# Fitting a minibinder to a proline-rich target

The starting design was a helical minibinder of 87 residues, lying along the proline-rich tail of its target, a PDZ domain-containing protein. All structures and changes in binding described here were computed, not measured.

Target sequence: MRIDDHQLHWQHNAQTLALTATAAGLLVTQASDTLVLQLRKGDTLRAADGRGIATVEELLHALRAAAGRPVQVQVARGQVPLSLTWTAQMYASLLPPLPPAPPTPPQALR

Starting design: SALEELLERYRSIAKELSAEDLAELFMRAVEILLEEGLSEEEAEEALYEAMLEIFSAKYGGMTSEHRREMERWHEVFAEVLREAMNQ

The two are predicted to dock like this:
Amino acid sequence: MRIDDHQLHWQHNAQTLALTATAAGLLVTQASDTLVLQLRKGDTLRAADGRGIATVEELLHALRAAAGRPVQVQVARGQVPLSLTWTAQMYASLLPPLPPAPPTPPQALR
Amino acid sequence: SALEELLERYRSIAKELSAEDLAELFMRAVEILLEEGLSEEEAEEALYEAMLEIFSAKYGGMTSEHRREMERWHEVFAEVLREAMNQ
Repeated sequence: MRIDDHQLHWQHNAQTLALTATAAGLLVTQASDTLVLQLRKGDTLRAADGRGIATVEELLHALRAAAGRPVQVQVARGQVPLSLTWTAQMYASLLPPLPPAPPTPPQALR
Repeated sequence: SALEELLERYRSIAKELSAEDLAELFMRAVEILLEEGLSEEEAEEALYEAMLEIFSAKYGGMTSEHRREMERWHEVFAEVLREAMNQ
């Protein structure tokens, strides 16, 4: 996985997806035929659960906020608006791990 | 440098590092920085860059969420560094 707030390159179980932030939303720049997320190259993600999506971080925040519930994703495919339902099984592997909380250091240097 | 050598060794295995491994790595980084004769600001900045390098390697880049948590790590270990420099 390669990721920042504006682009995502993701592979999982022979699936591939690439997203890039644009003024219109998240553009799908790559989508394998095997992709269970139901996205196609050229789609633009507009919203998730009623939250407007402009960046990769905003998409991931919406997916984390869903807390394992299905998420409604609004997509523009050409000029056709679509509403997709993503189950947690479909989107869970998009969520990168976050760094753990820092532990207390084992010992102060003295 | 000793810090660059440390980071080079751990960058390739960053995905496999546990929280305890990261804490140990950053304590070693603090120890190295204390020996380099840097100002407090220089040492804290070098520690931040070290963390950025390791977390970026571990996660394949950095979102704002990753950076916010990395900054919590930096706050903890920068305090260790400052306390050691003021003994």

The binder's fourth helix followed the target's tail from Pro96 to Leu109, with help from the second and third helices. In the loop before the fourth helix, binder Gly60 and Met62 made backbone-to-backbone hydrogen bonds with target Ile3. Nearby, binder Glu65 and Arg68 formed salt bridges with target Arg64 and Glu57, respectively.

Each candidate was built from and compared with the reference, the best design up to that point.

## 1. F55Y+E65Y

Binder Phe55, in the third helix, rested on target Pro99, while Glu65, in the fourth, met target Arg64 and Leu98. With both changed to tyrosine, predicted affinity declined steeply. No reliable pose emerged to explain why, and neither substitution could be blamed alone.

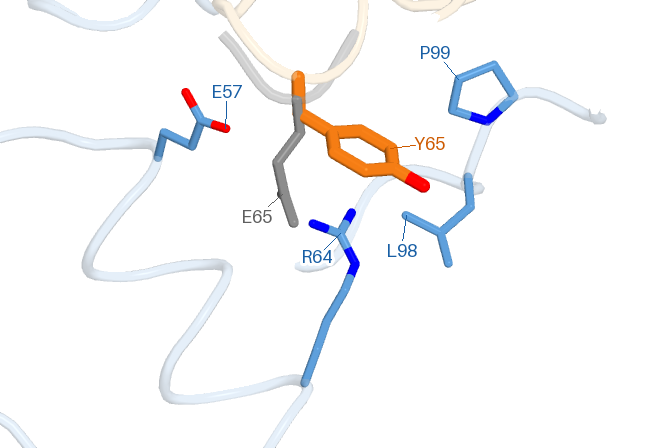
E65Y, with the old side chain gray, the new one orange, and target Glu57, Arg64, Leu98 and Pro99 blue. Dashes in these pictures mark polar contacts in a single prediction; the discussion ignores those that don't recur across predictions.

## 2. T63S

Thr63, in the binder's loop, lay against target Ile3 and Asp4. Modelling suggested that T63S greatly hindered recognition of the target. The complex was too uncertain to interpret, though threonine's methyl group may have helped seat the loop.

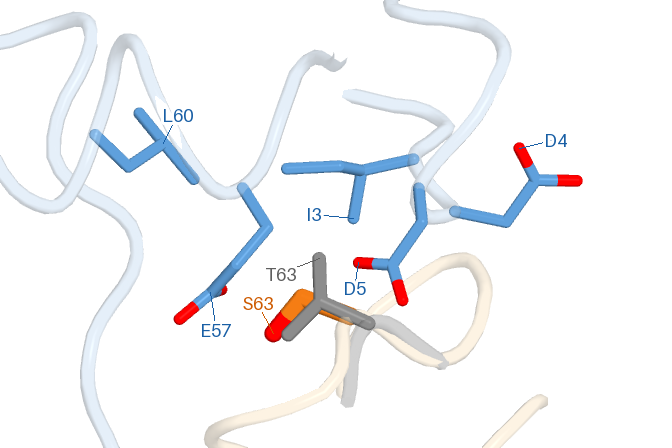
T63S with target Ile3, Asp4, Asp5, Glu57 and Leu60.

## 3. F77R

Phe77, in the binder's fourth helix, leaned on target Pro105. Under F77R, computed affinity dropped sharply, and the binder could not be placed with confidence. Aromatic rings pack well against proline, so a flexible, charged side chain was probably a poor replacement.

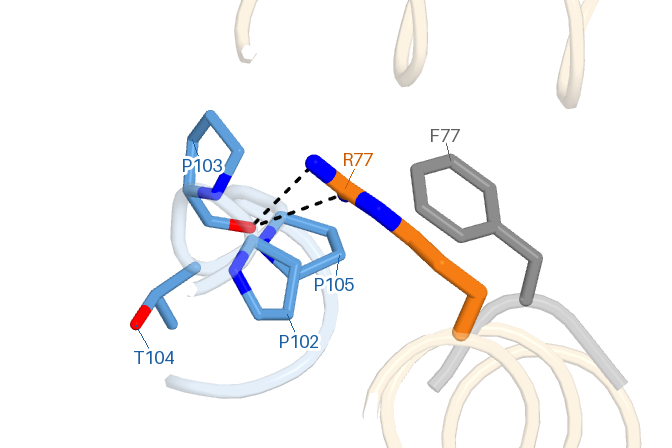
F77R with target Pro102, Pro103, Thr104 and Pro105.

## 4. F77E

This candidate exchanged the same ring, which covered target Pro105, for glutamate. The target was predicted to be held more weakly. Binder Glu77 only grazed target Pro106. As both charges had fared poorly, lost nonpolar packing seemed the likely common cause.

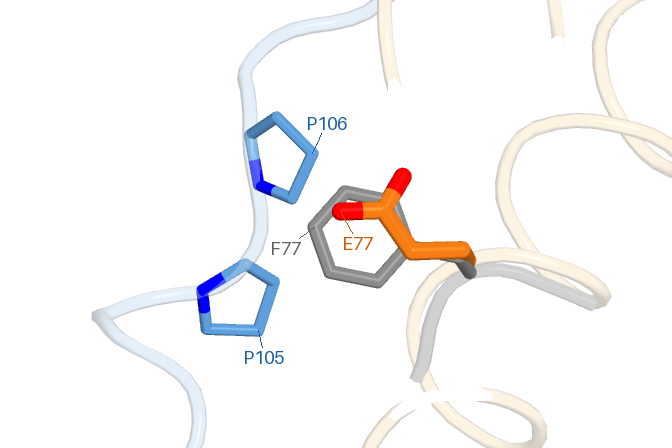
F77E with target Pro105 and Pro106.

## 5. F55M

Methionine replaced binder Phe55, a neighbor of target Pro99. The candidate was expected to bind worse. Met55 still reached that proline, but binder Met27 and Val80 lost contact with target Leu109. The rigid ring may have helped align the binder along the whole tail.

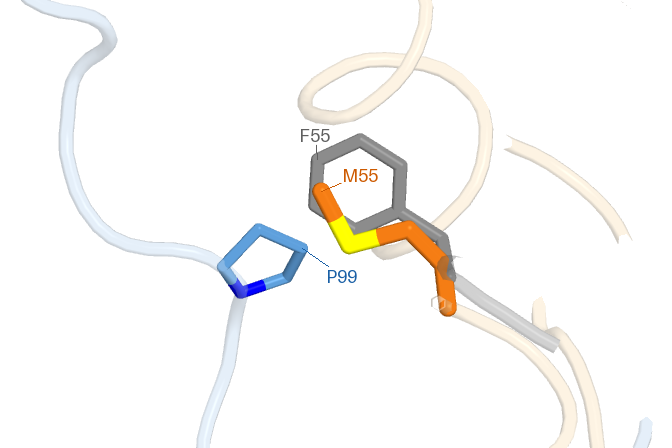
F55M with target Pro99.

## 6. T63S+H66L

Binder Thr63 touched target Ile3 and Asp4. Binder His66, in the fourth helix, nestled among target Pro96, Leu98 and Pro99 and hydrogen-bonded to the Pro97 backbone. The computed verdict on T63S+H66L was reduced binding.

Of those target partners, Ser63 kept only Asp4 and Leu66 only Pro99. Binder Glu65 gained packing against target Arg64, while binder Val80 left target Leu109. Leucine's side chain cannot hydrogen-bond, which may have mattered, but the contacts did not explain why the pair suffered less than T63S alone.

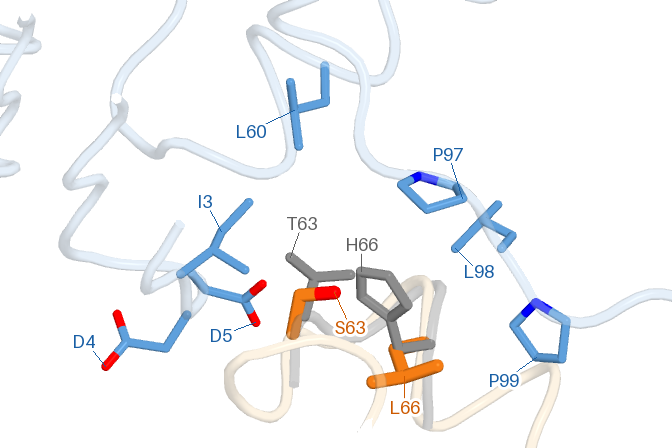
T63S+H66L with target Ile3, Asp4, Pro97, Leu98 and Pro99.

## 7. E69Y

Glu69, in the binder's fourth helix, sat against target Pro99. E69Y brought a predicted improvement in affinity and became the reference. Tyr69 covered target Leu98 as well as Pro99, suggesting that a ring suited this nonpolar patch better than a carboxylate.

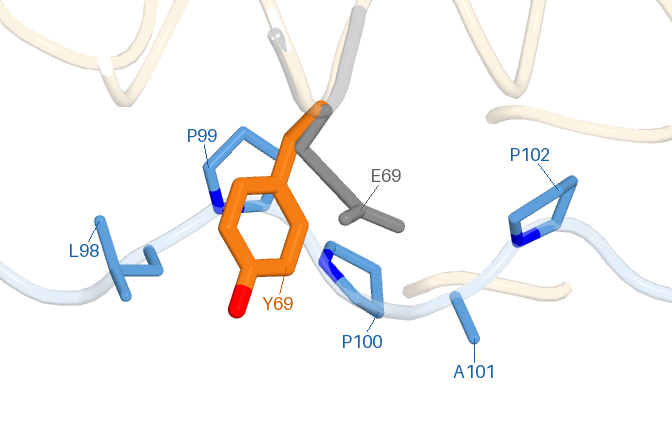
E69Y with target Leu98 through Pro102.

## 8. Y59W+E65V

Tyr59, in the binder's third helix, spanned target Pro97, Leu98 and Pro99, and binder Glu65 engaged target Arg64 and Leu98. Modelling suggested that Y59W+E65V severely impaired recognition. No dependable pose was found. Tryptophan's bulk or valine's low helix propensity could have contributed, but their effects were not separated.

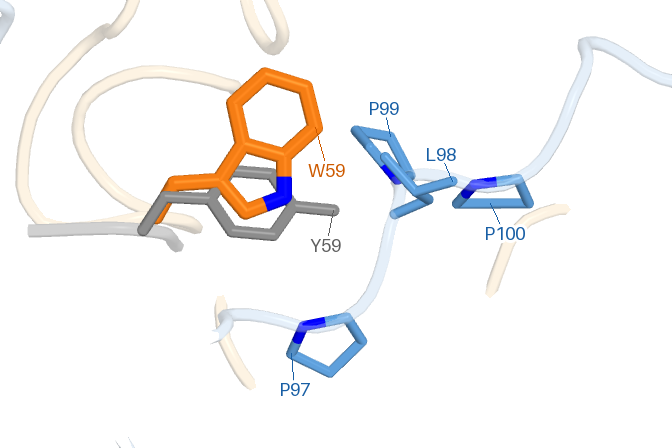
Y59W with target Pro97 through Pro100.

## 9. V30T

Val30, in the binder's second helix, just brushed target Leu109. Under V30T, predicted affinity hardly moved, and the reference stayed. Thr30 had no consistent target contact, so the original touch probably contributed little.

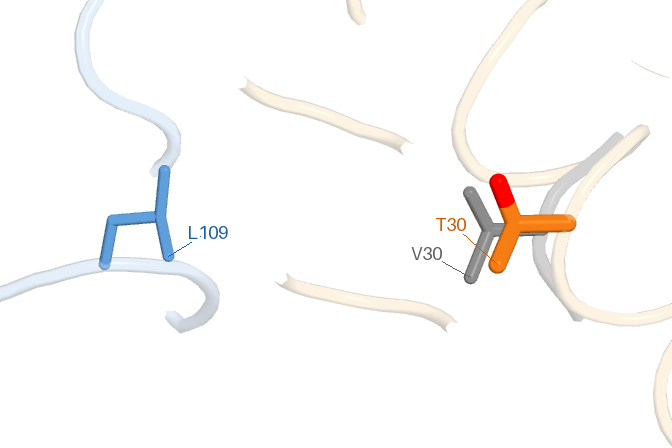
V30T with target Leu109.

## 10. E65Q

Glutamine replaced binder Glu65, which paired with target Arg64 and touched Leu98. The target was expected to be held about as tightly, and the substitution was not kept. Gln65 hydrogen-bonded to target Arg64 and still met Leu98, implying that the negative charge was dispensable.

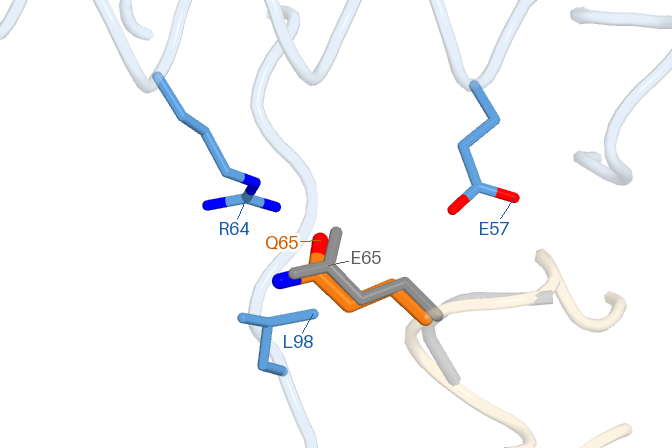
E65Q with target Glu57, Arg64 and Leu98.

## 11. V80M

Val80, in the binder's fourth helix, contacted target Pro105 and Leu109. With V80M, the binder was predicted to bind about equally well, so valine stayed. Met80 reached the same two residues, and its extra length apparently added nothing.

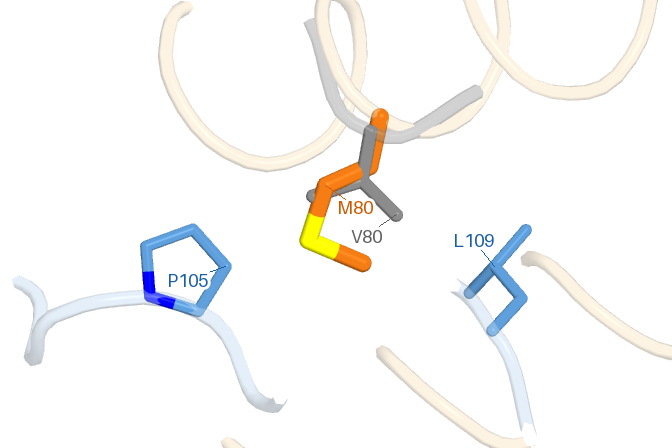
V80M with target Pro105 and Leu109.

## 12. M27I+Y69H

Met27, in the binder's second helix, lay on target Pro106 and Leu109, while binder Tyr69 covered target Leu98 and Pro99. The modelled verdict on M27I+Y69H was improved binding, and both substitutions entered the reference.

The new side chains kept those contacts. His69 added a hydrogen bond to the backbone of target Pro99, and binder Tyr59 gained one to that of target Leu98. Proline-rich stretches leave backbone carbonyls exposed, so a ring that donates to one plausibly helped, although Ile27 may have shared the credit.

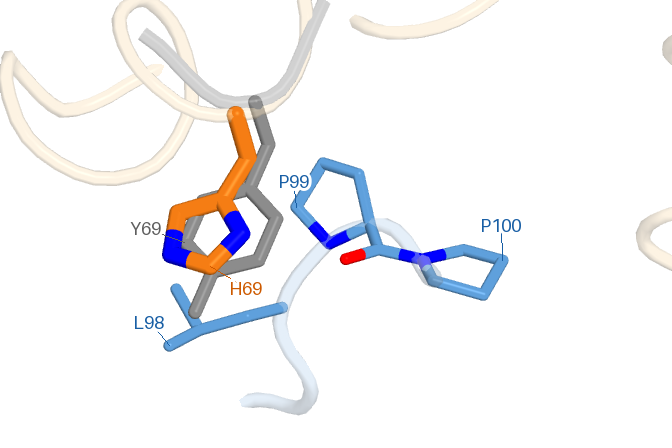
Y69H with target Leu98, Pro99 and Pro100.

## 13. E65A

Binder Glu65 still bridged to target Arg64 and touched Leu98. With E65A, computed affinity improved, making this candidate the reference.

Ala65 rested against target Glu57, which also gained packing and a hydrogen bond from binder Thr63. Binder Arg68 lost its salt bridge to that glutamate, and binder Tyr59 lost its hydrogen bond to target Leu98. Small, helix-favoring alanine may have let this region settle into a fit worth more than the lost polar contacts.

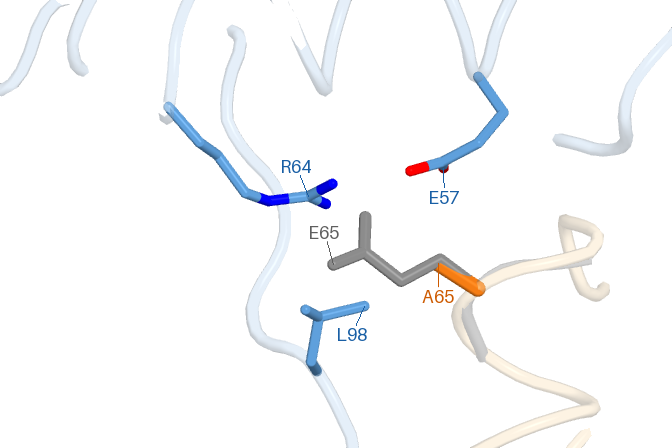
E65A with target Glu57, Arg64 and Leu98.

## 14. E31G+F77Q

Glu31, in the binder's second helix, touched target Leu109, and binder Phe77 covered target Pro105. Modelling suggested that E31G+F77Q strongly hindered recognition.

Neither new residue held a lasting contact. Binder Ile27 shifted from target Leu109 to Ala108, and binder His69 lost its hydrogen bond to target Pro99. Removing the ring was a plausible cause, as before, but glycine could also have loosened the second helix.

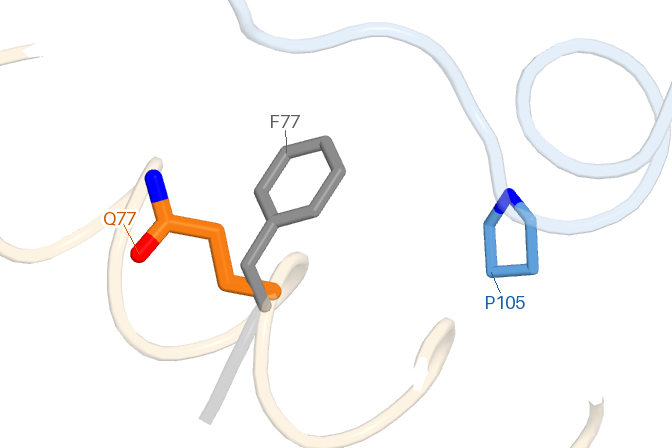
F77Q with target Pro105.

## 15. E31Q

Here binder Glu31, beside target Leu109, was changed alone. Under E31Q, predicted affinity stayed roughly level, and the reference was retained. Gln31 made no persistent contact, and binder Val30 also lost target Leu109, suggesting that both contacts were peripheral.

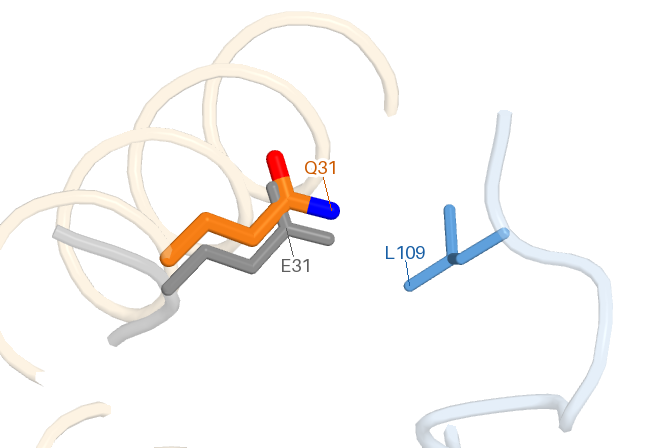
E31Q with target Leu109.

## 16. G61L

Gly61, in the binder's loop, only skimmed target Ile3. With G61L, the target was predicted to be held far more weakly.

Leu61 scarcely reached target Asp4. Binder Gly60 and Met62 lost their backbone hydrogen bonds to target Ile3, and binder Thr63 lost its packing there. New hydrogen bonds from binder Ser64 to target Glu57 apparently did not compensate. The loop probably needed a backbone shape that glycine adopts most easily.

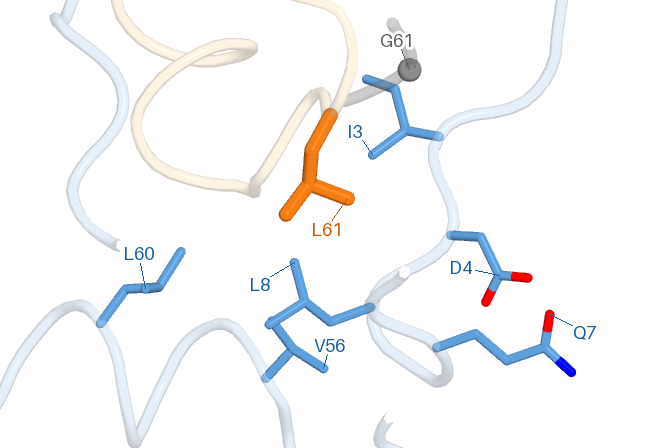
G61L with target Ile3, Asp4, Gln7, Leu8, Val56 and Leu60.

## 17. V76I

Val76, in the binder's fourth helix, met target Pro102 and Pro105. The V76I candidate was expected to bind about as well and was not carried forward. Ile76 touched the same prolines, so valine seemed large enough already.

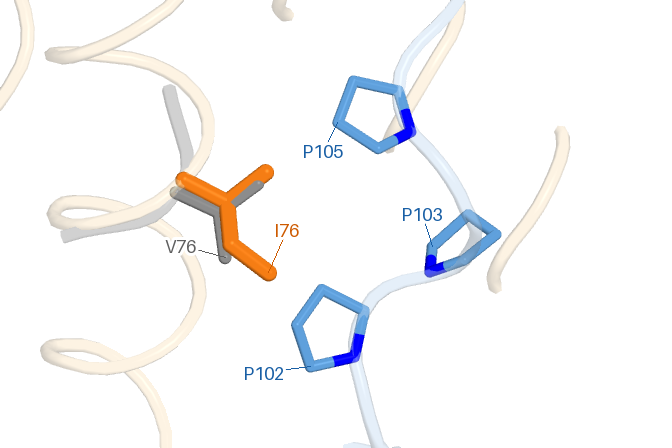
V76I with target Pro102, Pro103 and Pro105.

## 18. G61S

Serine replaced binder Gly61, which lightly touched target Ile3. The computed verdict was greatly reduced binding.

Ser61 contacted target Arg2 and Ile3 and hydrogen-bonded to the Ile3 backbone. However, binder Gly60 and Met62 again lost their bonds to that backbone, and binder Thr63 lost its packing on target Glu57. Even a small side chain seemed to disturb the pairing, despite making contacts of its own.

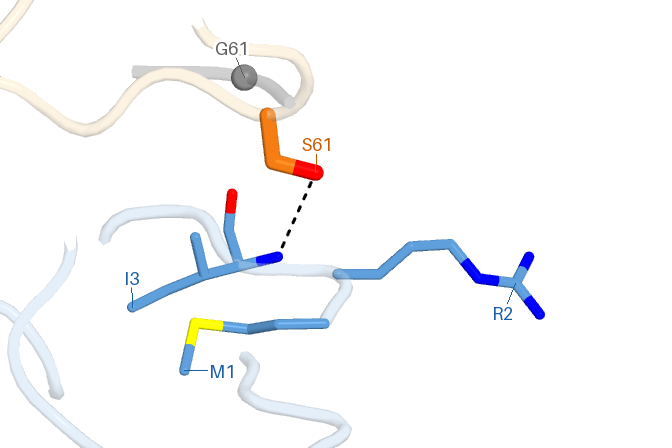
G61S with target Met1, Arg2 and Ile3.

## 19. T63K

Binder Thr63 sat among target Ile3, Asp4 and Glu57, hydrogen-bonding to the last. T63K caused a large decline in predicted affinity and left no trustworthy pose. Lysine may have been too long for this site, despite the acidic residues nearby.

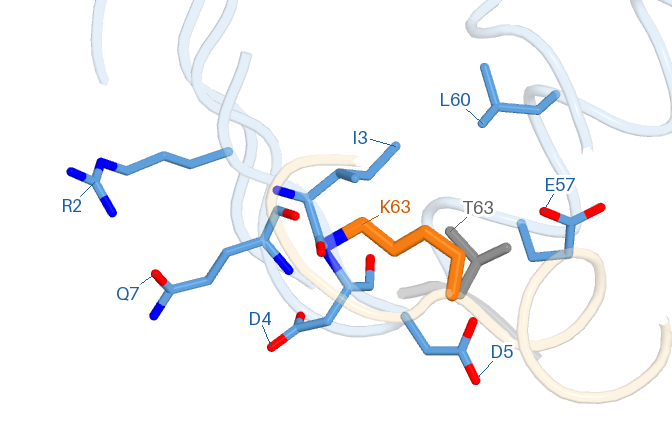
T63K laid onto the earlier design's pose, with target Ile3, Asp4, Asp5, Glu57 and Leu60.

## The final design and what the target favors

The best design was candidate 13, carrying M27I+E65A+E69H relative to the start. It was predicted to bind far better than the starting design, with a confidently modelled interface.

Final design: SALEELLERYRSIAKELSAEDLAELFIRAVEILLEEGLSEEEAEEALYEAMLEIFSAKYGGMTSAHRRHMERWHEVFAEVLREAMNQ

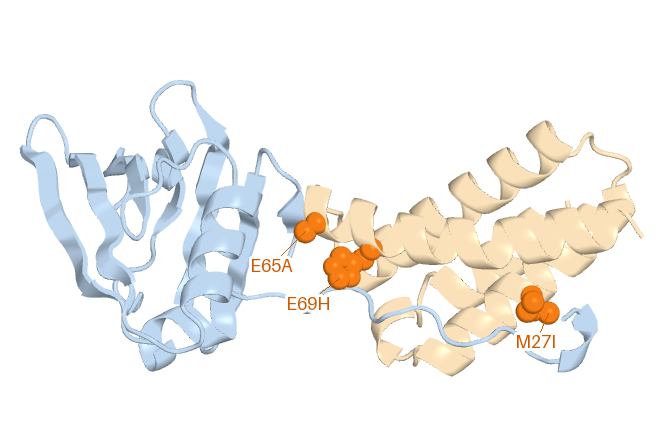
The final complex, with the target pale blue, the binder pale orange and side chains that differ from the start as orange spheres.

Along the target's tail, the predictions favored rings on the binder: phenylalanine at 55 and 77, and tyrosine or histidine over glutamate at 69, with histidine doing best alongside Ile27. Binder Tyr59, His66 and Trp73 also lined the tail, the last two hydrogen-bonding to its backbone, though none was changed alone. Valine sufficed at binder positions 76 and 80, and positions 30 and 31 tolerated modest changes.

Near target Ile3 and Glu57, the predictions favored a binder with glycine at 61, threonine at 63 and alanine at 65. They argued against placing charge at 77, trading the ring at 55 for methionine, or adding a side chain at 61 at the expense of the loop's backbone pairing with target Ile3.